# Tuning a minibinder against a bacterial alkylhydroperoxidase

The binder covers a surface of helices and loops on an alkylhydroperoxidase from a Chloroflexota bacterium. One side is a short stretch rich in positive charge; the other is the end of a helix, where lysines flank a leucine. All structures and binding effects described here come from computation, and none has been measured.

Target sequence: MTILKPISENTKNSKVKKIFNDIKVIRKIDKVPNFWKTIANDPNTLERTWNSLQQVMQEGHLSSLFKEMIYIAVSMTNSCEYCIRSHIKSAKLKGMDDEMLKELIAVVGMANETNSLVESYQVEVDENLK

Starting minibinder, 83 residues: NKALREFKEELLEALKSARALINLFAQDGAMYIYEDLKKDPEAKAELLRASEEALREFEAAGDSPELQQAIRVTRNLIEDLRQ

Modelled complex:
């Protein structure tokens, strides 16, 4: 059960309705995904997140696939199941296969382990890394 | 509906070219409309047949990184559409 209920697509809030319509038009879908409906409880958060997501995740110097894999790695570290499931689906449509996913998971695990060791021991940064 | 029919035709055409296929799914929202399209059994079957043909064509075309990416996309589509 959510902390706050998702906002209905029939909402009378004009900013929310405009953003919901924009999402449906741009993504060519009939129903607004739960993520967007839920964060629409704050219309400013909805607007900011929608605009930023489009800008950040578009094809750029990093390919769209590369951006999805970064997103998955962060999502796994933060234990966001919604984000993990959504972005694995997207990455697969952009060319991630199971072998790539297994390597991604291994890197995430290794990074978290070594980060913990570095901070637990308070490892001093070597002069040649400065 | 009209958006689903239009996307189906776009995907069928994109399956004829590695670059077109990669570009199609790089677009925001493509995953969501693809997921809705799969709910139509006739469209699902048509897309599966087209994907199987596309895989054969891509595998025959060469071994470039672009083709390898398109092959992975197409294999993922086939696996998904067979479920």
């Amino acid at each position: 059960m959510t902390i706050l209920k998702p906002i209905s697509e029939n909402t009378k809030n004009s900013k929310v309705k405009k953003i919901f319509n924009d999402i449906k038009v741009i993504r060519k879908i009939d129903k607004v995904p739960n993520f967007w409906k839920t964060i629409a409880n704050d219309p400013n958060t909805l607007e900011r997140t929608w605009n930023s997501l489009q800008q950040v995740m578009q094809e750029g110097h990093l390919s769209s696939l590369f951006k999805e894999m970064i997103y998955i790695a962060v999502s796994m570290t933060n234990s966001c199941e919604y984000c993990i499931r959504s972005h694995i689906k997207s990455a697969k449509l952009k060319g991630m296969d199971d072998e790539m996913l297994k390597e991604l998971i291994a890197v995430v695990g290794m990074a978290n382990e070594t980060n913990s060791l570095v901070e637990s021991y308070q490892v001093e940064v070597d002069e040649n890394l400065k | 509906n009209k958006a689903l029919r239009e996307f189906k035709e776009e995907l069928l055409e994109a399956l004829k070219s590695a670059r077109a296929l990669i570009n199609l799914f790089a677009q925001d929202g493509a995953m969501y409309i693809y997921e809705d399209l799969k709910k139509d059994p006739e469209a699902k079957a048509e897309l599966l047949r087209a994907s199987e043909e596309a895989l054969r064509e891509f595998e025959a075309a060469g071994d470039s990184p672009e083709l390898q990416q398109a092959i992975r996309v197409t294999r993922n589509l086939i696996e998904d559409l067979r479920q």

Each round makes substitutions in the binder and compares the result with the working design, the best so far.

## Round 1: positions 28 and 34

What do Asp28Thr and Tyr34Phe do to the starting design? The binder's loop residue Asp28 forms a salt bridge with target Arg27, and its Tyr34, in helix 3, rests against target Leu93.

The variant is predicted to bind far worse, and it has no reliable placement on the target. Threonine cannot supply the negative charge that pairs with arginine, a likely cost, though the missing tyrosine hydroxyl may also matter.

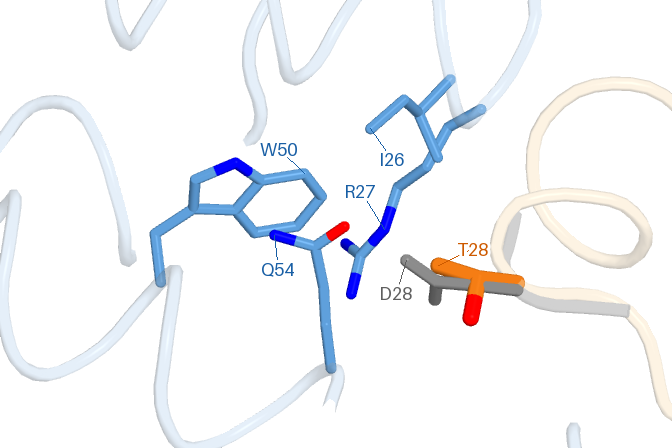
Asp28Thr near target Arg27 and Trp50, overlaid on the earlier pose, with the old side chain gray, the new one orange and target residues blue. Only one of the repeated predictions is pictured each time, with dashes for its possible hydrogen bonds; a bond that most other predictions lack is treated as absent in the text.

## Round 2: positions 25 and 69

How does the binder respond to Phe25Glu with Gln69Thr? Phe25, in helix 2, lies against target Leu93, while Gln69, in helix 5, hydrogen-bonds to the backbone of target Lys94.

It ranks far lower, with its position on the target uncertain. Glutamate is a poor partner for a greasy leucine, and threonine may be too short to reach the backbone.

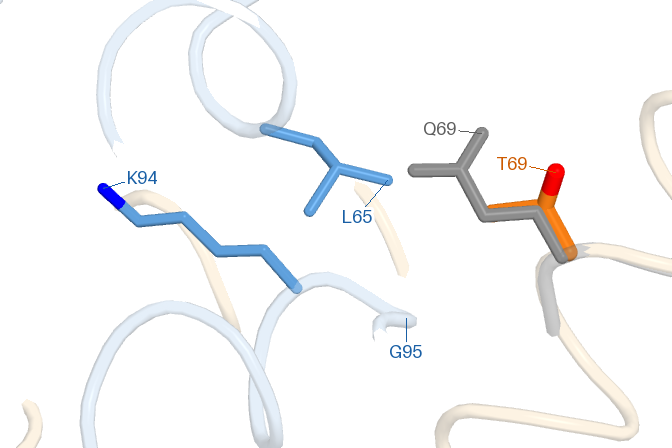
Gln69Thr near target Leu65, Lys94 and Gly95, overlaid on the earlier pose.

## Round 3: positions 10 and 28

What follows from Glu10Met and Asp28Thr? The binder's Glu10, in helix 1, pairs with target Lys28, as its Asp28 does with target Arg27.

Predicted binding is worse, and no dependable complex emerges. Both replacements are neutral, so the binder probably loses its charge match with this basic stretch.

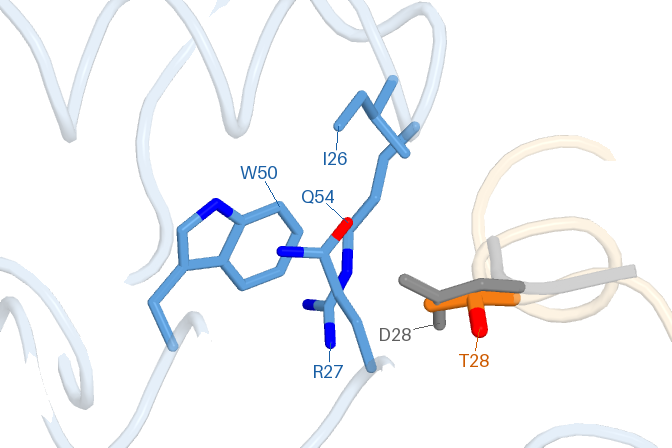
Asp28Thr beside target Ile26, Arg27, Trp50 and Gln54.

## Round 4: positions 26 and 72

Where do Ala26Gly and Arg72Tyr leave the design? Ala26, in helix 2, grazes target Glu59, Ser64 and Lys94. Arg72, in helix 5, lies along target Gly95, Asp97 and Met100 and hydrogen-bonds to the glycine's backbone.

They leave it ranking far lower, without a trustworthy pose. A rigid ring may be unable to copy arginine's flexible reach, and glycine could loosen the helix.

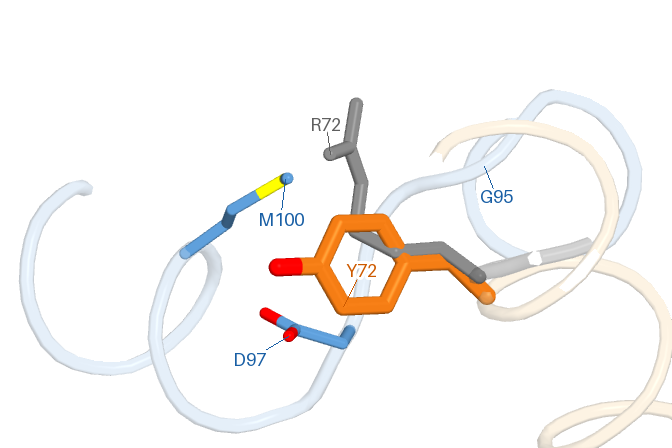
Arg72Tyr beside target Gly95, Asp97 and Met100.

## Round 5: positions 1 and 69

What is the effect of Asn1Phe and Gln69Phe? The binder's Asn1 only brushes target Asp30, whereas its Gln69 bonds to the backbone of target Lys94.

This pair is predicted to bind far worse, and its docking is unresolved. Phenylalanine cannot make glutamine's hydrogen bond, which seems a likelier cause than the change at the chain's tip.

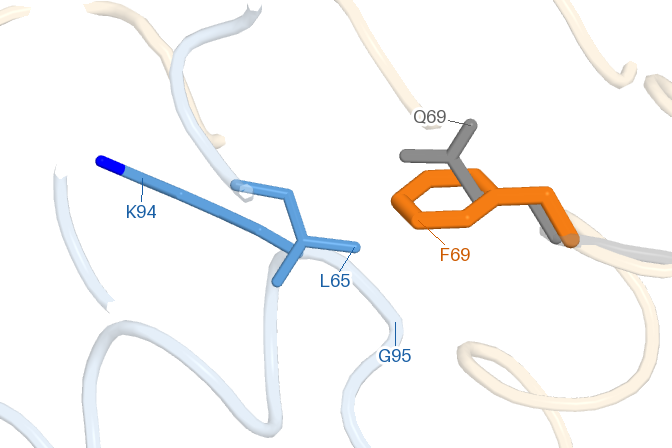
Gln69Phe near target Leu65, Lys94 and Gly95, overlaid on the earlier pose.

## Round 6: positions 26, 31, 32 and 35

How do Ala26Asn, Met31His, Tyr32Asp and Glu35Trp fare together? Ala26 sits at the interface's edge. In helix 3, Met31 nestles against target Lys89, Ser90 and Leu93, Tyr32 covers target Arg27, Ile29 and Pro33, and Glu35 pairs with target Lys89.

The combination ranks lower and finds no convincing placement. It plausibly sacrifices both nonpolar packing and a salt bridge, but no single substitution can be blamed.

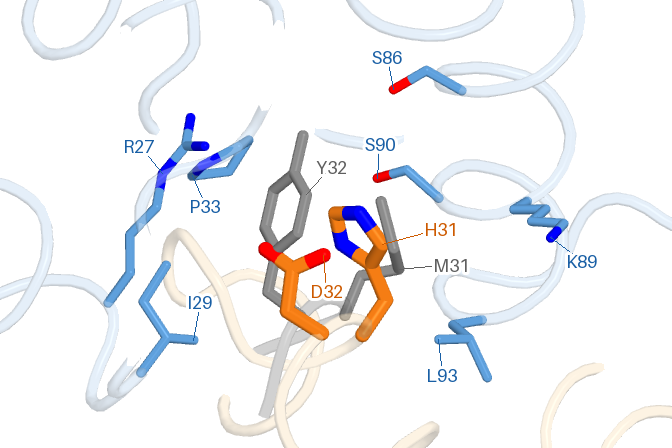
Tyr32Asp and Met31His with target Arg27, Ile29, Pro33, Lys89 and Leu93.

## Round 7: positions 26, 32, 72 and 76

What comes of Ala26Asp, Tyr32Arg, Arg72Gln and Asn76His? Ala26 makes glancing contacts, Tyr32 covers the patch around target Ile29, and Arg72 bonds to target Gly95. Asn76, in helix 5, hydrogen-bonds to the backbones of target Lys92 and Met96.

Far worse binding is predicted, with the complex poorly defined. The new arginine may be repelled by target Arg27, and glutamine lacks the old Arg72's reach; the individual effects cannot be separated.

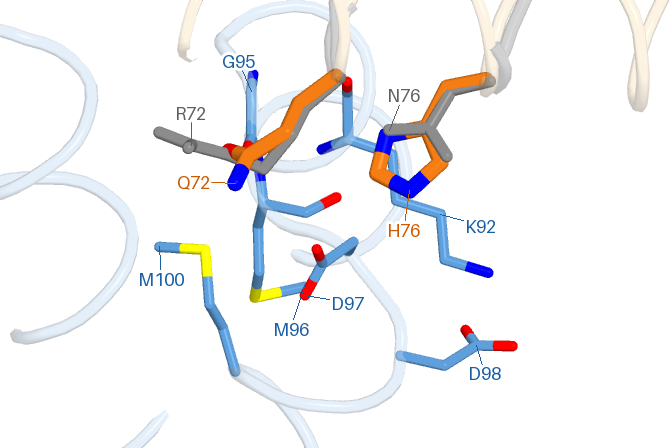
Arg72Gln and Asn76His near target Lys92, Gly95, Met96 and Asp97, overlaid on the earlier pose.

## Round 8: positions 25 and 26

What happens with Phe25Ala and Ala26Ile? These neighbors in the binder's helix 2 face the target, Phe25 meeting its Leu93 and Ala26 skimming its Glu59, Ser64 and Lys94.

The design ranks far lower and cannot be placed reliably. Alanine probably leaves the leucine less covered, while isoleucine may crowd the adjacent space.

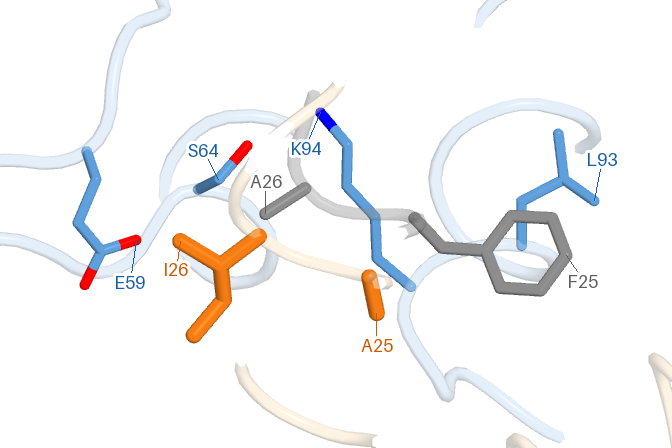
Ala26Ile and Phe25Ala with target Glu59, Ser64, Leu93 and Lys94.

## Round 9: positions 33 and 76

How do Ile33Val and Asn76His change things? Ile33, in helix 3, leans on target Lys28, and Asn76 bonds to the backbones of target Lys92 and Met96.

This variant is predicted to bind better and becomes the working design. Valine keeps the lysine contact, while histidine trades the hydrogen bonds for packing against target Lys92 and Leu93. Extra cover for the leucine may help, though either substitution could be responsible. Histidine's presence in round 7 shows how little a group's result says about each member.

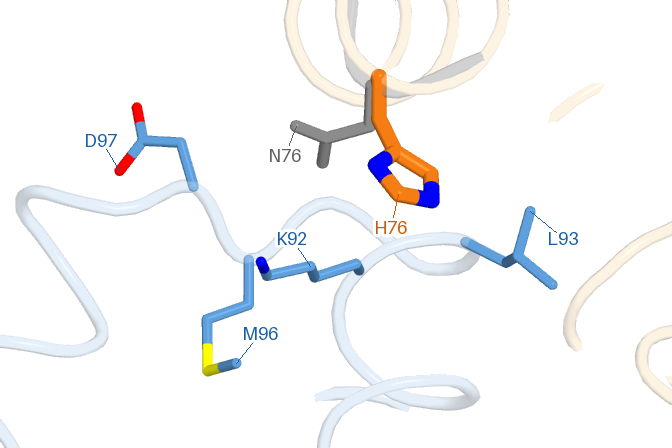
Asn76His beside target Lys92, Leu93, Met96 and Asp97.

## Round 10: positions 32 and 72

What do Tyr32Phe and Arg72Leu bring? Tyr32 lies over target Arg27, Ile29 and Pro33, and Arg72 runs along target Gly95, Asp97 and Met100.

They bring a far lower rank and an uncertain pose. Phenylalanine preserves the ring, so suspicion falls more on leucine, which has neither arginine's charge nor its hydrogen-bond donors.

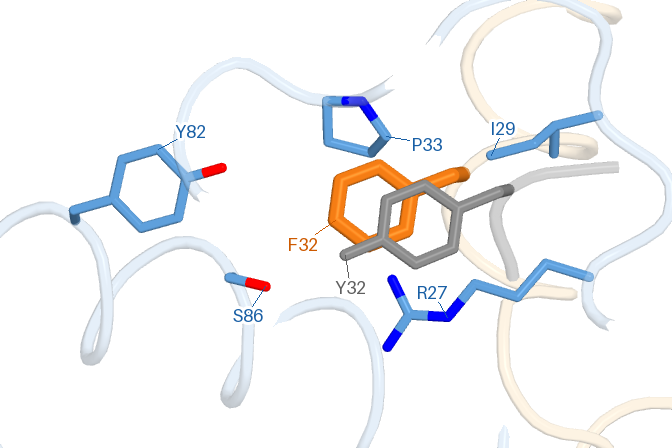
Tyr32Phe among target Arg27, Ile29, Pro33, Tyr82 and Ser86.

## Round 11: positions 3, 10, 32 and 72

How does a design with Ala3Gly, Glu10Ile, Tyr32Phe and Arg72Glu compare? In helix 1, Ala3 grazes target Lys28 and Glu10 pairs with it. Tyr32 covers target Ile29 and its neighbors, and Arg72 lies beside target Asp97.

It is predicted to bind far worse, with no clear docking arrangement. Isoleucine cannot form the salt bridge, and glutamate may repel the target's aspartate. Because Tyr32Phe again accompanies the loss of Arg72, its own effect stays unknown.

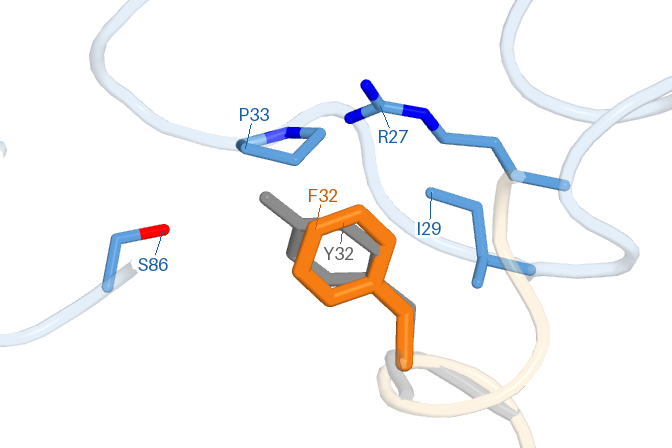
Tyr32Phe near target Arg27, Ile29, Pro33 and Ser86, overlaid on the earlier pose.

## Round 12: positions 1 and 32

What results from Asn1Arg and Tyr32Ser? In the working design, Asn1 hydrogen-bonds to target Asp30, while Tyr32 spans target Arg27, Ile29 and Pro33.

The variant ranks lower. Arg1 makes a salt bridge with target Asp30, and the binder's Asp28 and Glu35 gain packing with target Ile26 and Lys89, respectively. Serine, however, scarcely reaches target Arg27 and Ile29 and loses the proline altogether. The ring's broad coverage appears to outweigh those gains.

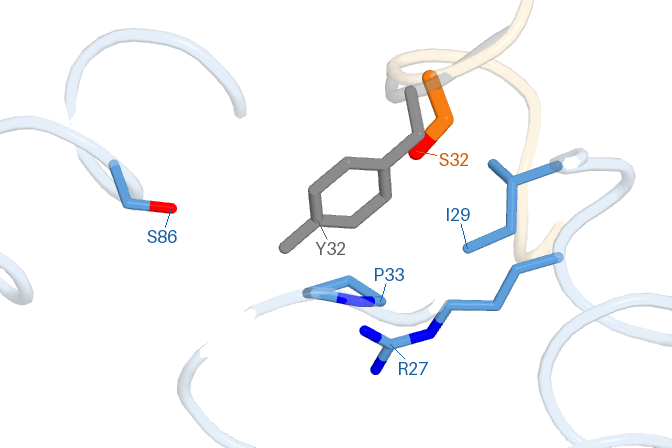
Tyr32Ser beside target Arg27, Ile29, Pro33 and Ser86.

## Round 13: positions 25 and 77

What about Phe25Tyr with Leu77Ile? The binder's Phe25 presses on target Leu93, which its Leu77, in helix 5, touches only lightly.

Despite the modest chemistry, predicted binding is far worse and the pose is unreliable. The contacts do not explain this; perhaps the added hydroxyl has no room, or isoleucine disturbs the binder's own packing.

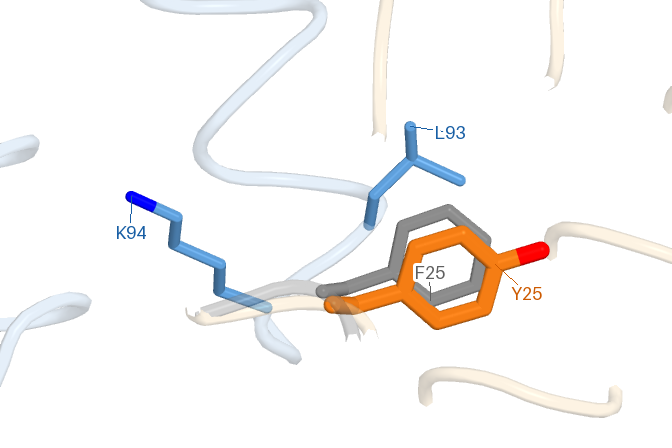
Phe25Tyr beside target Leu93 and Lys94.

## Round 14: positions 28, 32, 36 and 73

How do Asp28Glu, Tyr32Trp, Asp36Glu and Val73Ile play out? Asp28 pairs with target Arg27, Tyr32 covers target Arg27, Ile29 and Pro33, and Asp36, in helix 3, brushes target Asp30. Val73, in helix 5, meets target Leu93 and Lys94.

The set ranks higher, and all four substitutions enter the working design. Glu28 retains the salt bridge, Trp32 covers the same residues with a larger ring, and Ile73 extends to target Gly95. Glu36 has no lasting contact, while the binder's Ala3 settles against target Lys28. Slightly larger side chains of similar chemistry may fill the interface better, though the credit cannot be divided.

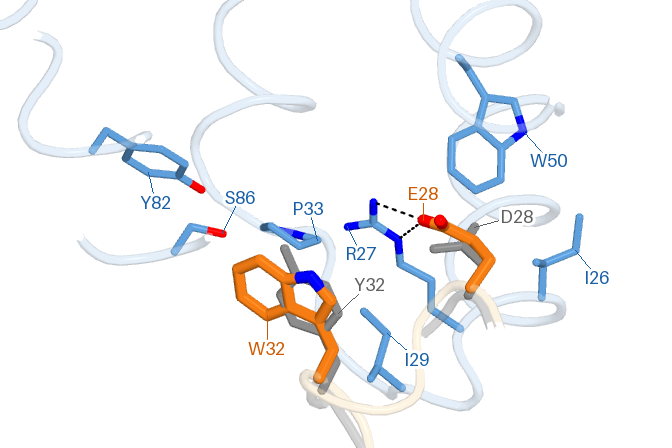
Tyr32Trp and Asp28Glu with target Arg27, Ile29, Pro33 and Trp50.

## Round 15: positions 18 and 27

What do Ala18Pro and Gln27Pro do? Neither the binder's Ala18, in helix 2, nor its Gln27, in the following loop, makes steady contact with the target.

Better binding is predicted, and both prolines join the working design. Pro18 stays clear of the target and Pro27 just grazes its Lys94. Nearby, the binder's Ala26 gains a backbone hydrogen bond to that lysine, and its Glu28 now rests against target Leu53 and Met57. Proline restricts the backbone, so the gain may come from holding this loop in a favorable shape.

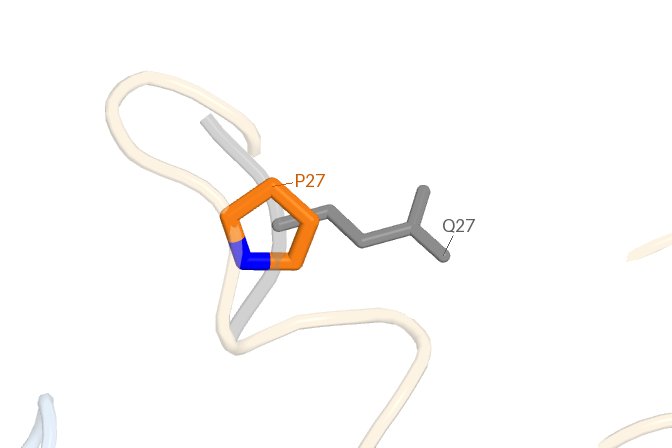
Gln27Pro, with no target residue close enough to be drawn.

## Round 16: positions 1, 31, 33 and 34

Where do Asn1Arg, Met31Tyr, Val33Asn and Tyr34Ile lead? Asn1 skims target Asp30, Met31 fits against target Ser86, Lys89, Ser90 and Leu93, Val33 meets target Lys28, and Tyr34 rests on target Leu93.

This design ranks far lower. Tyr31 keeps only target Ser86 and Lys89, Ile34 loses steady contact, and Arg1 remains marginal. The binder's Glu28 also slips off target Met57, and its Trp32 off target Arg27. Gains include Asn33 bonding to the backbone of target Lys28 and the binder's Leu77 reaching target Leu93, but these apparently cannot replace the lost packing, especially around that leucine.

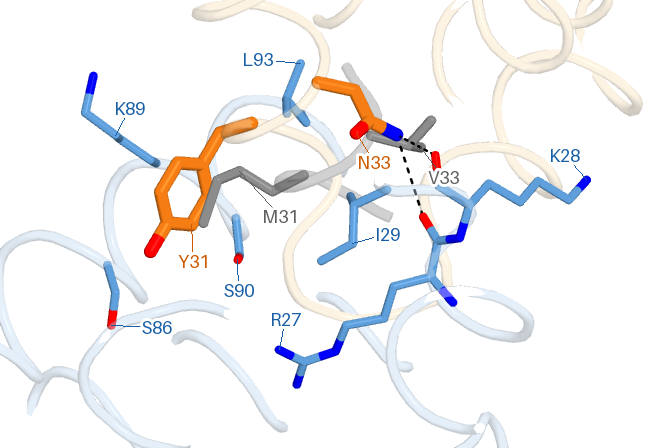
Met31Tyr and Val33Asn with target Lys28, Ile29, Ser86, Lys89 and Leu93.

## Round 17: positions 26, 27, 28 and 73

How do Ala26Arg, Pro27Phe, Glu28Met and Ile73Thr perform? Ala26 bonds through its backbone to target Lys94, which Pro27 grazes. Glu28 pairs with target Arg27 and touches target Leu53 and Met57, while Ile73 covers target Leu93, Lys94 and Gly95.

The variant is predicted to bind far worse and lacks a credible pose. It gives up an acid, a loop constraint and some nonpolar surface at once, and any of these could contribute.

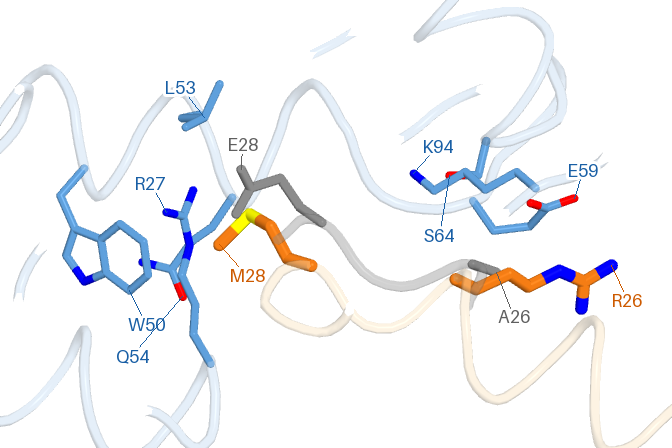
Glu28Met and Ala26Arg with target Arg27, Leu53, Glu59 and Lys94.

## Round 18: positions 29, 32, 73 and 76

What follows Gly29Asp, Trp32Arg, Ile73Met and His76Val? The binder's loop residue Gly29 brushes target Arg27, and its Trp32 covers target Arg27, Ile29 and Pro33. Its Ile73 and His76 both meet target Leu93.

The rank is far lower, and the placement is in doubt. As in round 7, arginine replaces an aromatic ring beside a positive target residue, a plausible mismatch. The other substitutions may also disturb the loop or the fit around the leucine.

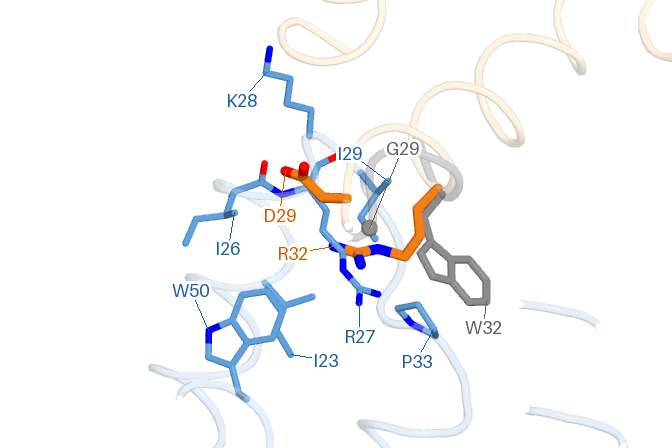
Trp32Arg and Gly29Asp near target Arg27, Ile29 and Pro33, overlaid on the earlier pose.

## Round 19: positions 28 and 33

What do Glu28Val and Val33Ile change? Glu28 pairs with target Arg27 and lies against target Leu53 and Met57, while Val33 leans on target Lys28.

Predicted binding is far worse. Val28 keeps only target Met57. The restored Ile33 touches target Lys28 and Ile29, and the binder's Ala26 gains a backbone bond to target Ser64. The lost salt bridge is the likeliest cause, since every variant with a neutral residue at binder position 28 ranks lower.

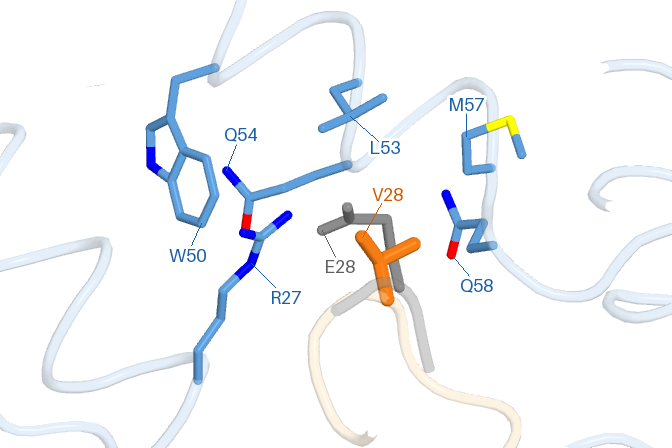
Glu28Val beside target Arg27, Trp50, Leu53 and Met57.

## What this target wants from a binder

The best design is the one from round 15, carrying Ala18Pro, Gln27Pro, Asp28Glu, Tyr32Trp, Ile33Val, Asp36Glu, Val73Ile and Asn76His. It is predicted to bind far better than the start, with a confidently modelled interface.

Its sequence: NKALREFKEELLEALKSPRALINLFAPEGAMWVYEELKKDPEAKAELLRASEEALREFEAAGDSPELQQAIRITRHLIEDLRQ

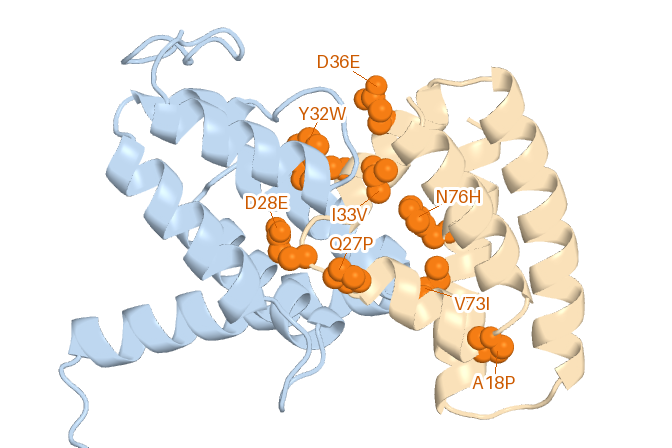
The whole final complex, with the target pale blue, the binder pale orange and side chains that differ from the start shown as orange spheres.

The predictions favor acids at binder positions 10, 28 and 35, facing target Lys28, Arg27 and Lys89, respectively; the evidence is strongest at position 28. They favor a large aromatic ring at binder position 32, over target Ile29 and Pro33, and close packing around target Leu93 from the binder's Phe25, Met31, Tyr34, Ile73 and His76. The binder's Gln69 and Arg72 supply hydrogen bonds to the target backbone at Lys94 and Gly95, while its Ala26 and Pro27 appear to suit the approach to the loop.

The predictions argue against neutralizing those acids, putting small or charged side chains at binder position 32, replacing its Phe25, Gln69 or Arg72, or uncovering target Leu93. Because substitutions always come in groups here, each preference remains an inference.